# Fitting a nanobody to a loop-rich site on a tRNA methyltransferase

How does a binder grip a surface where so many residues have no side chain to hold? This site on tRNA (pseudouridine(54)-N(1))-methyltransferase consists mostly of loops rich in glycine and proline, with leucines and charged residues scattered among them. A binder has to make do with a mixture of backbone, nonpolar patches and charges.

The target sequence is: MSMILTLIWGENLQRRFAIIGHLAPSSGKLNLNDLAGGAGRMDVLVRAVNAALFVSHGIRRDTHVTLLLCGGPGPDRRIWFNGETLAGVRPDERSIAGQIKAILKRPVPPIGTFDEVTQGIFDTGGGLAETLSEWDREGVQLHVLDADGKALDSVVESERIGFLLSDHLPFTETEIQMTAELPRVSLGADWLQGHACVTIVHHGLDSR

The starting nanobody is: EVQLVESGGGLVQAGGSLRLSCVASGITLSDSPTAWYRQPPGNERDWVATILRDYTEYADSVKGRFTVSRDNAKNTLYLQMNSLEPEDTATYYCWDKQGQIWGQGTLVTVSS

All structures here are predicted, and each effect on binding is a computed estimate, not a measurement. Residues are numbered sequentially along each chain, not by an antibody scheme. Each design changes the nanobody and is compared with the incumbent, the best design up to that point.

## What does arginine 53 to asparagine do?

Predicted affinity is higher, and this design becomes the incumbent. Arg53, in CDR2, only grazes the target's Pro170, Phe171 and Thr172, and asparagine makes no lasting contact. Meanwhile, the nanobody's Asp31 gains a hydrogen bond to target Thr174. Removing a long, charged side chain that contributes little may let the nearby loops settle.

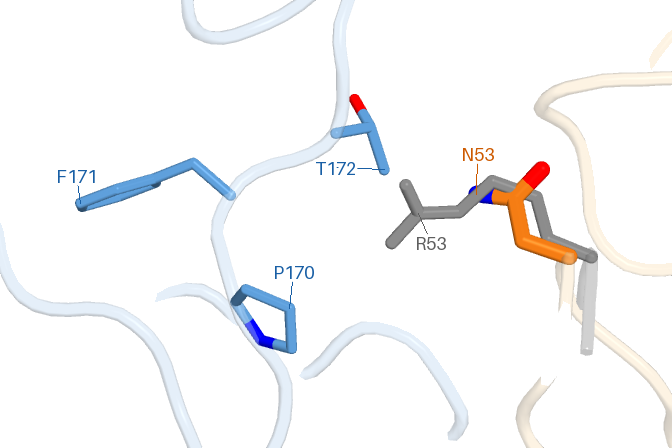
Arginine 53 to asparagine near target Pro170, Phe171 and Thr172, with the old side chain gray, the new one orange and target residues blue. Dashes in these pictures mark polar contacts in a single prediction; the text counts only contacts that most of the models share.

## How does leucine 52 to histidine fare?

It ranks worse, so leucine stays. Both side chains rest against the target's His22 and Leu23 from this CDR2 position. Elsewhere, the nanobody's Asp31 loses its bond to target Thr174, while its Glu44 pairs with target Lys105 and its Thr50 meets target Leu23. A polar ring is probably a poorer partner for Leu23 than another leucine.

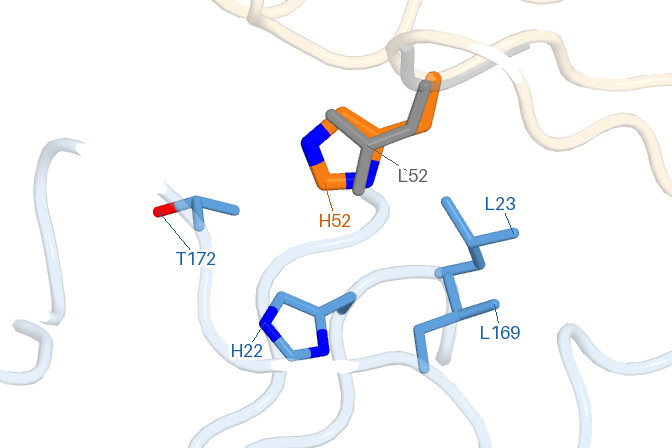
Leucine 52 to histidine beside target His22, Leu23, Leu169 and Thr172.

## What comes of proline 33 to leucine with lysine 97 to methionine?

The pair is computed to be highly unfavorable and is dropped. In the incumbent, Pro33 of CDR1 lies against target Leu23. Lys97 of CDR3 leans on target Cys70, hydrogen-bonds to its backbone and forms a salt bridge with target Asp76. The changed nanobody cannot be placed reliably on the target, and this design alone cannot say which change is responsible.

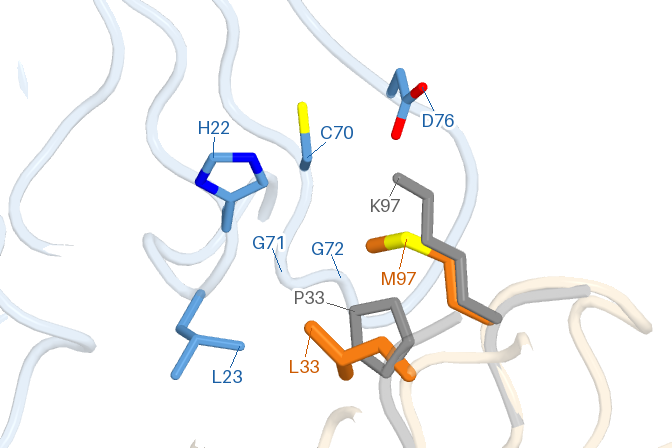
Proline 33 to leucine and lysine 97 to methionine, overlaid on the earlier pose near target Leu23, Cys70 and Asp76.

## What about lysine 97 to methionine alone?

Predicted binding is much weaker, and lysine stays. Again no dependable pose emerges, so this change is enough to cause a large loss without the one at position 33. Methionine is long and flexible like lysine, but it lacks the charged amino group that serves target Asp76 and the Cys70 backbone.

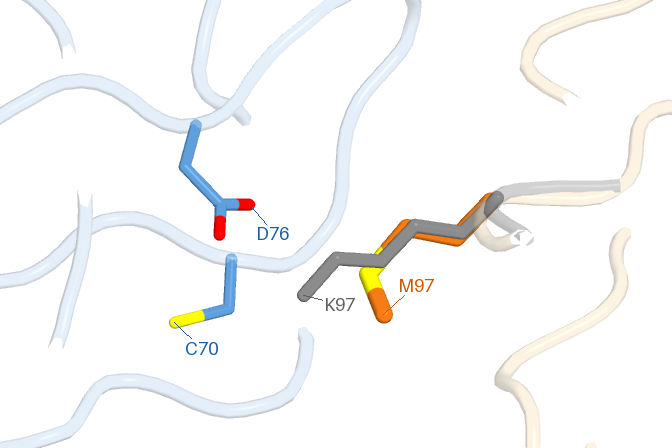
Lysine 97 to methionine, superimposed on the earlier pose beside target Cys70 and Asp76.

## Where does leucine 52 to valine lead?

This change is predicted to weaken binding and is not kept. Valine still touches target Leu23 but no longer reaches His22. The nanobody's Pro33 also loses its hold on Leu23, although its Thr50 gains one. Together with the histidine result, this suggests that position 52 needs both leucine's reach and its nonpolar character.

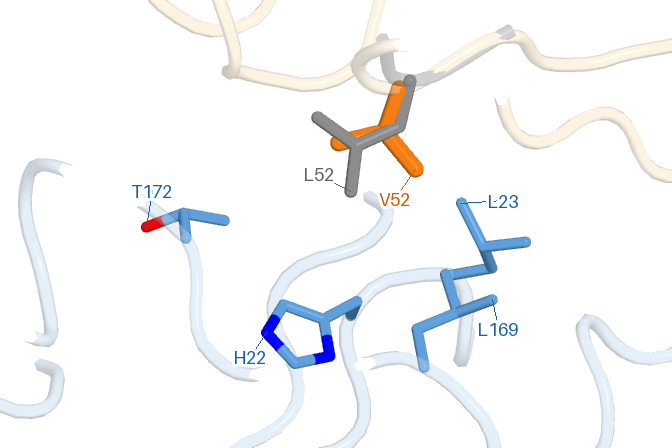
Leucine 52 to valine near target His22, Leu23, Leu169 and Thr172.

## How does lysine 97 to leucine compare?

It ranks far worse, leaving the incumbent in place. As with methionine, the model finds no convincing way to seat the nanobody. Neither replacement can pair with target Asp76 or donate a side-chain hydrogen bond to Cys70, so the missing amino group is the likely common cause.

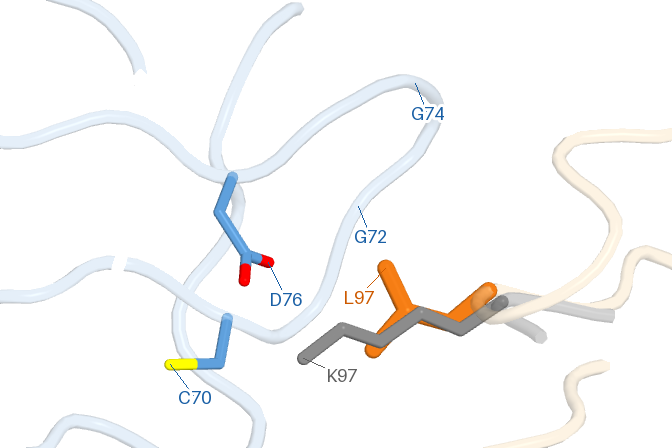
Lysine 97 to leucine, laid onto the earlier pose near target Cys70, Gly72, Gly74 and Asp76.

## What happens with threonine 50 to serine?

The change is computed to be favorable and is carried forward. Thr50 in CDR2 only brushes target Leu23, whereas serine sits against it. Serine keeps the hydroxyl and sheds a methyl group, which may allow a closer approach. A smaller side chain can make the better contact.

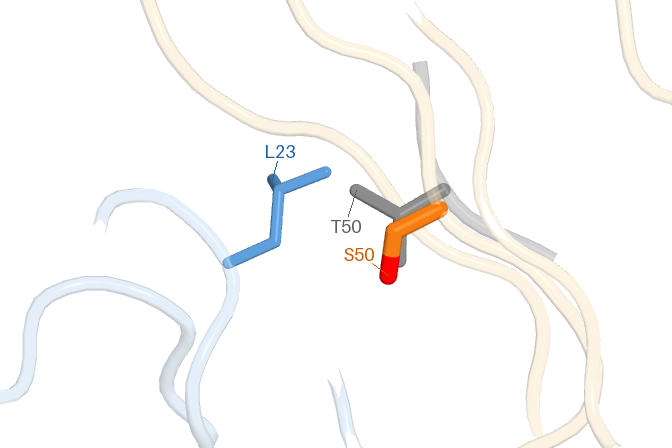
Threonine 50 to serine next to target Leu23.

## What is the effect of tryptophan 95 to leucine?

Predicted affinity is far lower, so tryptophan remains. Its rings extend from CDR3 across the target's Gly71, Gly72, Pro73 and Gly74, while leucine reaches only Pro73. The nanobody's Lys97 and Gln100 also lose their hydrogen bonds to the backbone of target Cys70 and Gly74, although Gln100 now touches target Pro75. Glycines leave the backbone exposed, and a broad, flat ring seems to cover it while supporting the neighboring bonds.

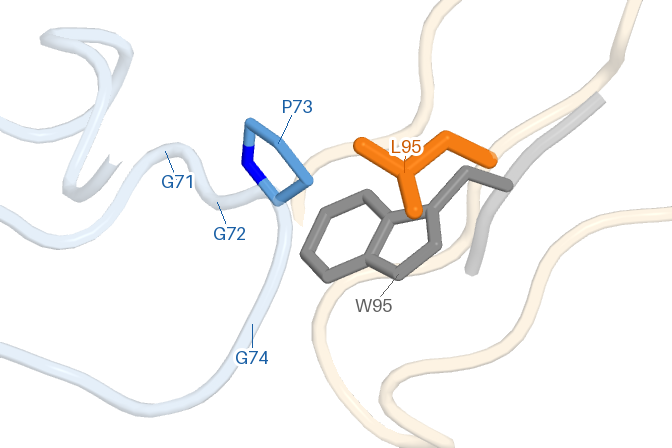
Tryptophan 95 to leucine against target Gly71, Gly72, Pro73 and Gly74.

## What follows from threonine 34 to serine with tyrosine 58 to methionine?

Predicted binding is stronger, and both changes enter the incumbent. Position 34 in CDR1 has no regular contact with the target before or after. In CDR2, Tyr58 skims target Gly37 and Gly38, and methionine skims only Gly37. These contacts do not explain the gain, and neither change can be credited separately.

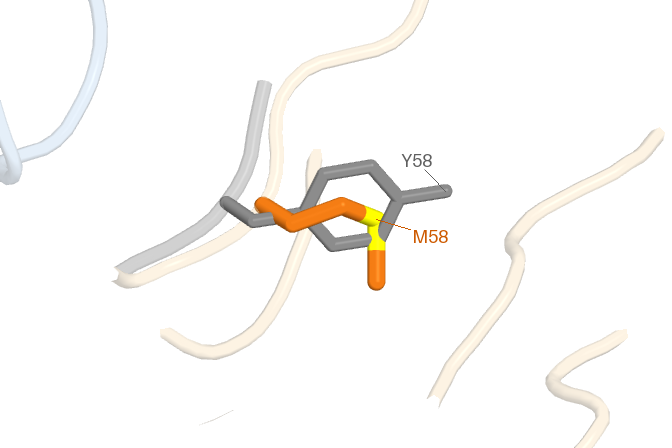
Tyrosine 58 to methionine, with no target residue close enough to be drawn.

## How does tyrosine 55 to lysine turn out?

The design ranks worse and is set aside. Tyr55 in CDR2 covers target Leu169 and Pro170, but lysine keeps only Leu169. The nanobody's Glu57 loses its hydrogen bond to the backbone of target Gly40 and leans on target Arg41, while its Asp60 gains contacts with target Asp34 and Gly37. An aromatic ring probably spans the nonpolar leucine and proline better than a thin, charged chain.

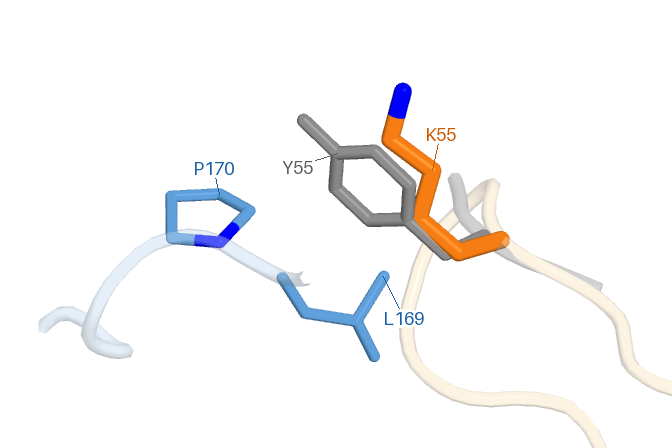
Tyrosine 55 to lysine beside target Leu169 and Pro170.

## What does isoleucine 51 to tyrosine do?

Predicted affinity is about the same, and the incumbent keeps isoleucine. This CDR2 residue hardly meets target Leu23, and tyrosine finds no consistent contact. The extra bulk apparently lies outside the interface.

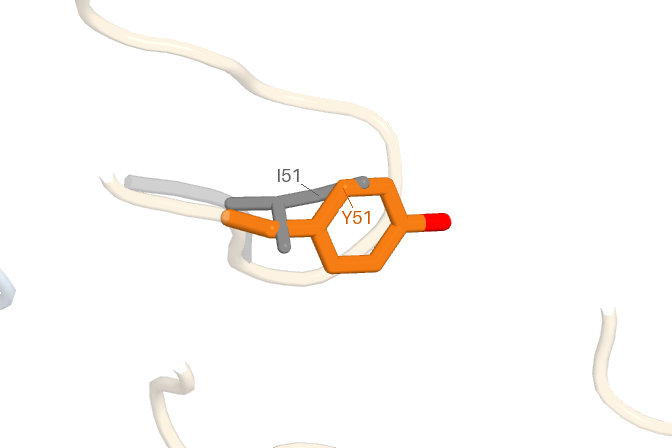
Isoleucine 51 to tyrosine, with no target residue near enough to show.

## What about tyrosine 55 to leucine with glutamate 57 to serine?

Together they are predicted to weaken binding greatly, and neither is kept. Leu55, like lysine before it, retains target Leu169 but loses Pro170. Glu57 in CDR2 rests on target Leu23 and hydrogen-bonds to His168 and the Gly40 backbone, whereas the short serine makes only glancing contacts. The nanobody's Trp47 also leaves target Ala39, while its Asp60 comes against target Asp34. Both changes remove contacts, so the loss cannot be assigned to just one.

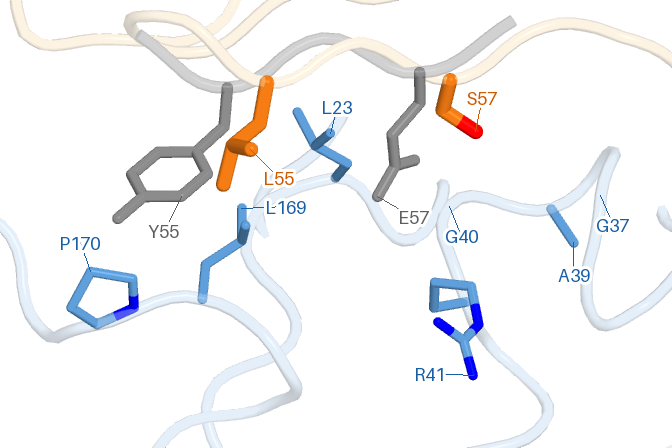
Tyrosine 55 to leucine and glutamate 57 to serine near target Leu23, Gly40, Arg41, Leu169 and Pro170.

## How do proline 33 to arginine and asparagine 53 to arginine fare?

This design ranks far worse and is discarded. Arg33 keeps proline's contact with target Leu23, reaches Cys70 and Gly71, and hydrogen-bonds to the His22 backbone. Arg53 forms a salt bridge with target Glu173, where asparagine merely brushes Thr172. However, the nanobody's Lys97 stops resting on target Cys70, and its Asp31 loses the bond to target Thr174.

Arg33 may crowd Lys97, but arginine at 53 has already ranked below asparagine, so both changes could contribute. New contacts do not guarantee a better prediction.

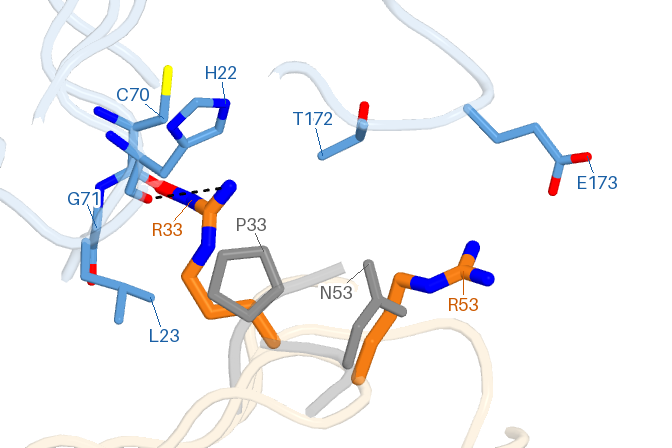
Proline 33 to arginine and asparagine 53 to arginine near target His22, Leu23, Cys70, Gly71 and Glu173.

## What happens with aspartate 31 to glutamate?

The ranking is essentially unchanged, and aspartate stays. From CDR1, Asp31 hydrogen-bonds to both the side chain and the backbone of target Thr174. Glutamate has the same charge on a longer chain and holds no steady contact, with no evident cost.

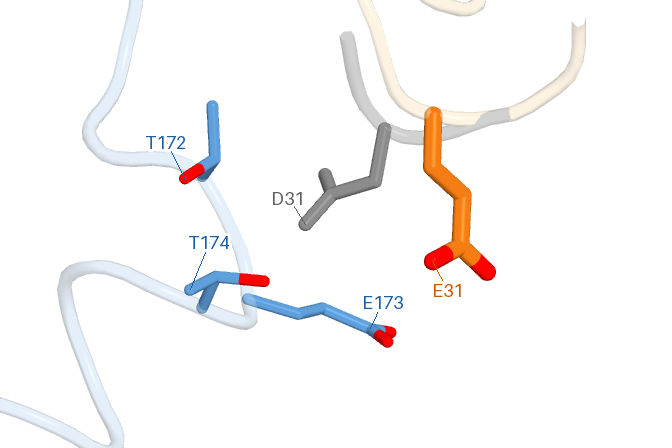
Aspartate 31 to glutamate near target Thr172, Glu173 and Thr174.

## And with aspartate 31 to glutamine?

Predicted binding holds level, so the incumbent stands. The neutral glutamine also gives up target Thr174, while the backbone of the nanobody's Asp60 gains a hydrogen bond to that of target Gly37. The charge at position 31 appears to matter little.

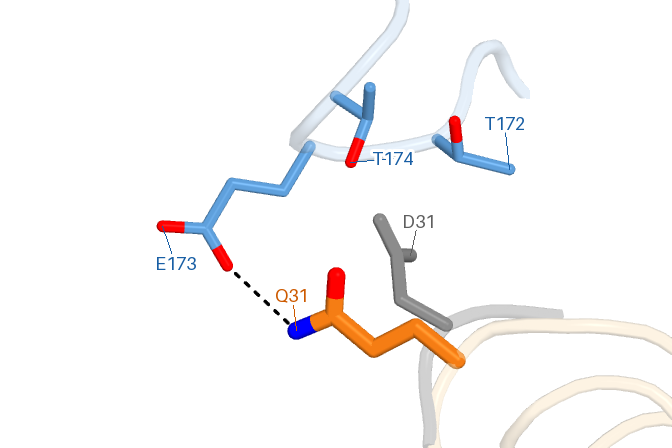
Aspartate 31 to glutamine beside target Thr172, Glu173 and Thr174.

## What does aspartate 31 to asparagine give?

This change is computed to be neutral and is not adopted. Despite resembling aspartate in shape, asparagine loses target Thr174, and the same backbone bond between nanobody Asp60 and target Gly37 appears. The bonds to Thr174 therefore look dispensable, perhaps because water serves those groups equally well. That also makes them a doubtful explanation for the earlier gain from Asn53.

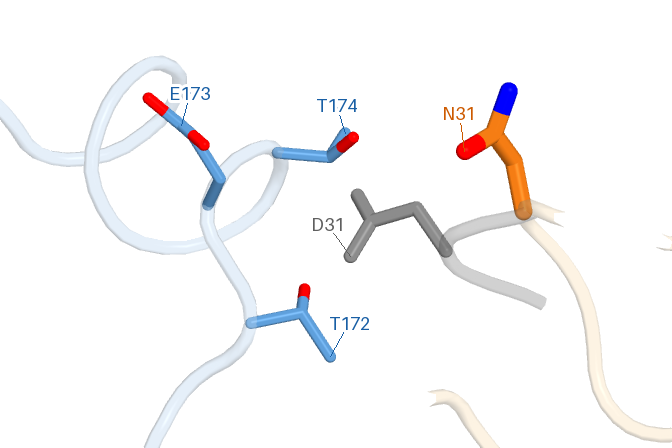
Aspartate 31 to asparagine alongside target Thr172, Glu173 and Thr174.

## How does glutamate 57 to methionine compare?

Predicted affinity is lower, and glutamate is retained. Methionine lies against target Gly40 but gives up Leu23 and the hydrogen bonds to Gly40 and His168. The nanobody's Tyr55 shifts from target Pro170 to Leu23 and His168, and its Asp31 meets target Glu173. Its Trp47 loses target Ala39, and its Lys97 loses the bond to the target's Cys70 backbone. Similar length seems insufficient without glutamate's hydrogen-bonding tip.

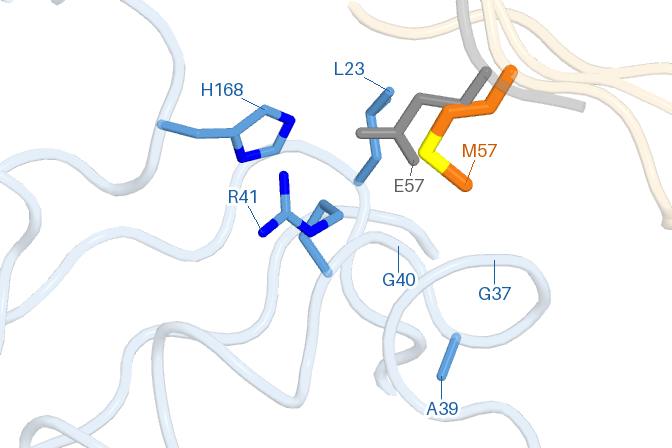
Glutamate 57 to methionine among target Leu23, Gly40, Arg41 and His168.

## What comes of glutamate 57 to tryptophan?

The change is computed to be strongly unfavorable and is not kept. Tryptophan hydrogen-bonds to the backbone of target Ala36 and Gly37 and presses against Ala36, Gly40 and Arg41. Yet glutamate's links to Leu23, His168 and the Gly40 backbone disappear, and the nanobody's Trp47 again loses target Ala39. Every replacement tried here breaks the bridge between Gly40 and His168, which suggests that this bridge helps align the interface.

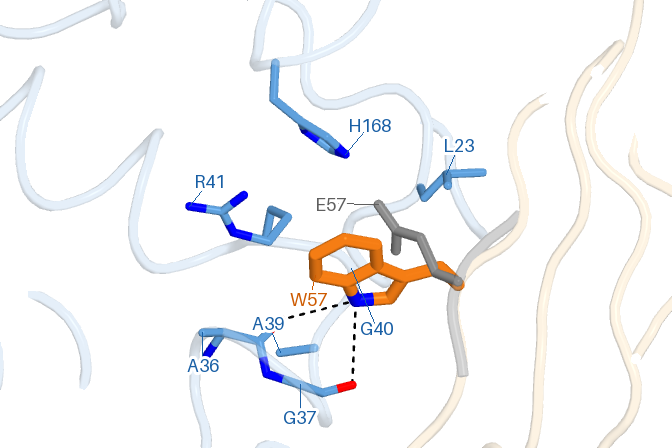
Glutamate 57 to tryptophan near target Leu23, Ala36, Gly37, Gly40, Arg41 and His168.

## Which design ranks best overall?

The best design combines threonine 34 to serine, threonine 50 to serine, arginine 53 to asparagine and tyrosine 58 to methionine. Its predicted binding is much stronger than that of the starting nanobody, and its interface is modelled with confidence.

Its sequence is: EVQLVESGGGLVQAGGSLRLSCVASGITLSDSPSAWYRQPPGNERDWVASILNDYTEMADSVKGRFTVSRDNAKNTLYLQMNSLEPEDTATYYCWDKQGQIWGQGTLVTVSS

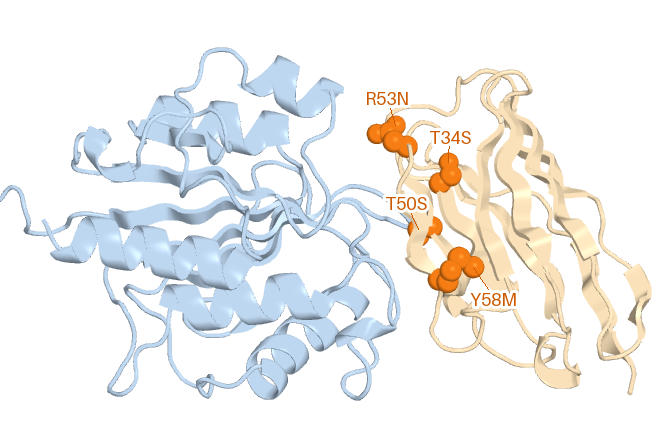
The whole final complex, with the target pale blue, the nanobody pale orange and the side chains that differ from the start as orange spheres.

## What does this target want from a binder?

The predictions favor two anchors in CDR3: a broad aromatic ring at 95 to cover the target's Gly71 to Pro73, and lysine at 97 to engage its Asp76 and Cys70 backbone. In CDR2, they favor leucine at 52 against target His22 and Leu23, and a small serine at 50 beside Leu23. They also favor tyrosine at 55 over target Leu169 and Pro170, and glutamate at 57 bridging target Gly40 and His168.

The nanobody's Pro33, Asp46, Trp47, Gln100 and Trp102 complete the modelled interface, though none is tested alone. At the margins, asparagine is preferred to arginine at 53, Ser34 and Met58 are supported only as a pair, and positions 31 and 51 tolerate the changes tried.

The predictions argue against nonpolar replacements at 57 or 97, a shorter or more polar residue at 52, and giving up the rings at 55 or 95. All the changes computed to help make side chains smaller and leave the main contacts intact.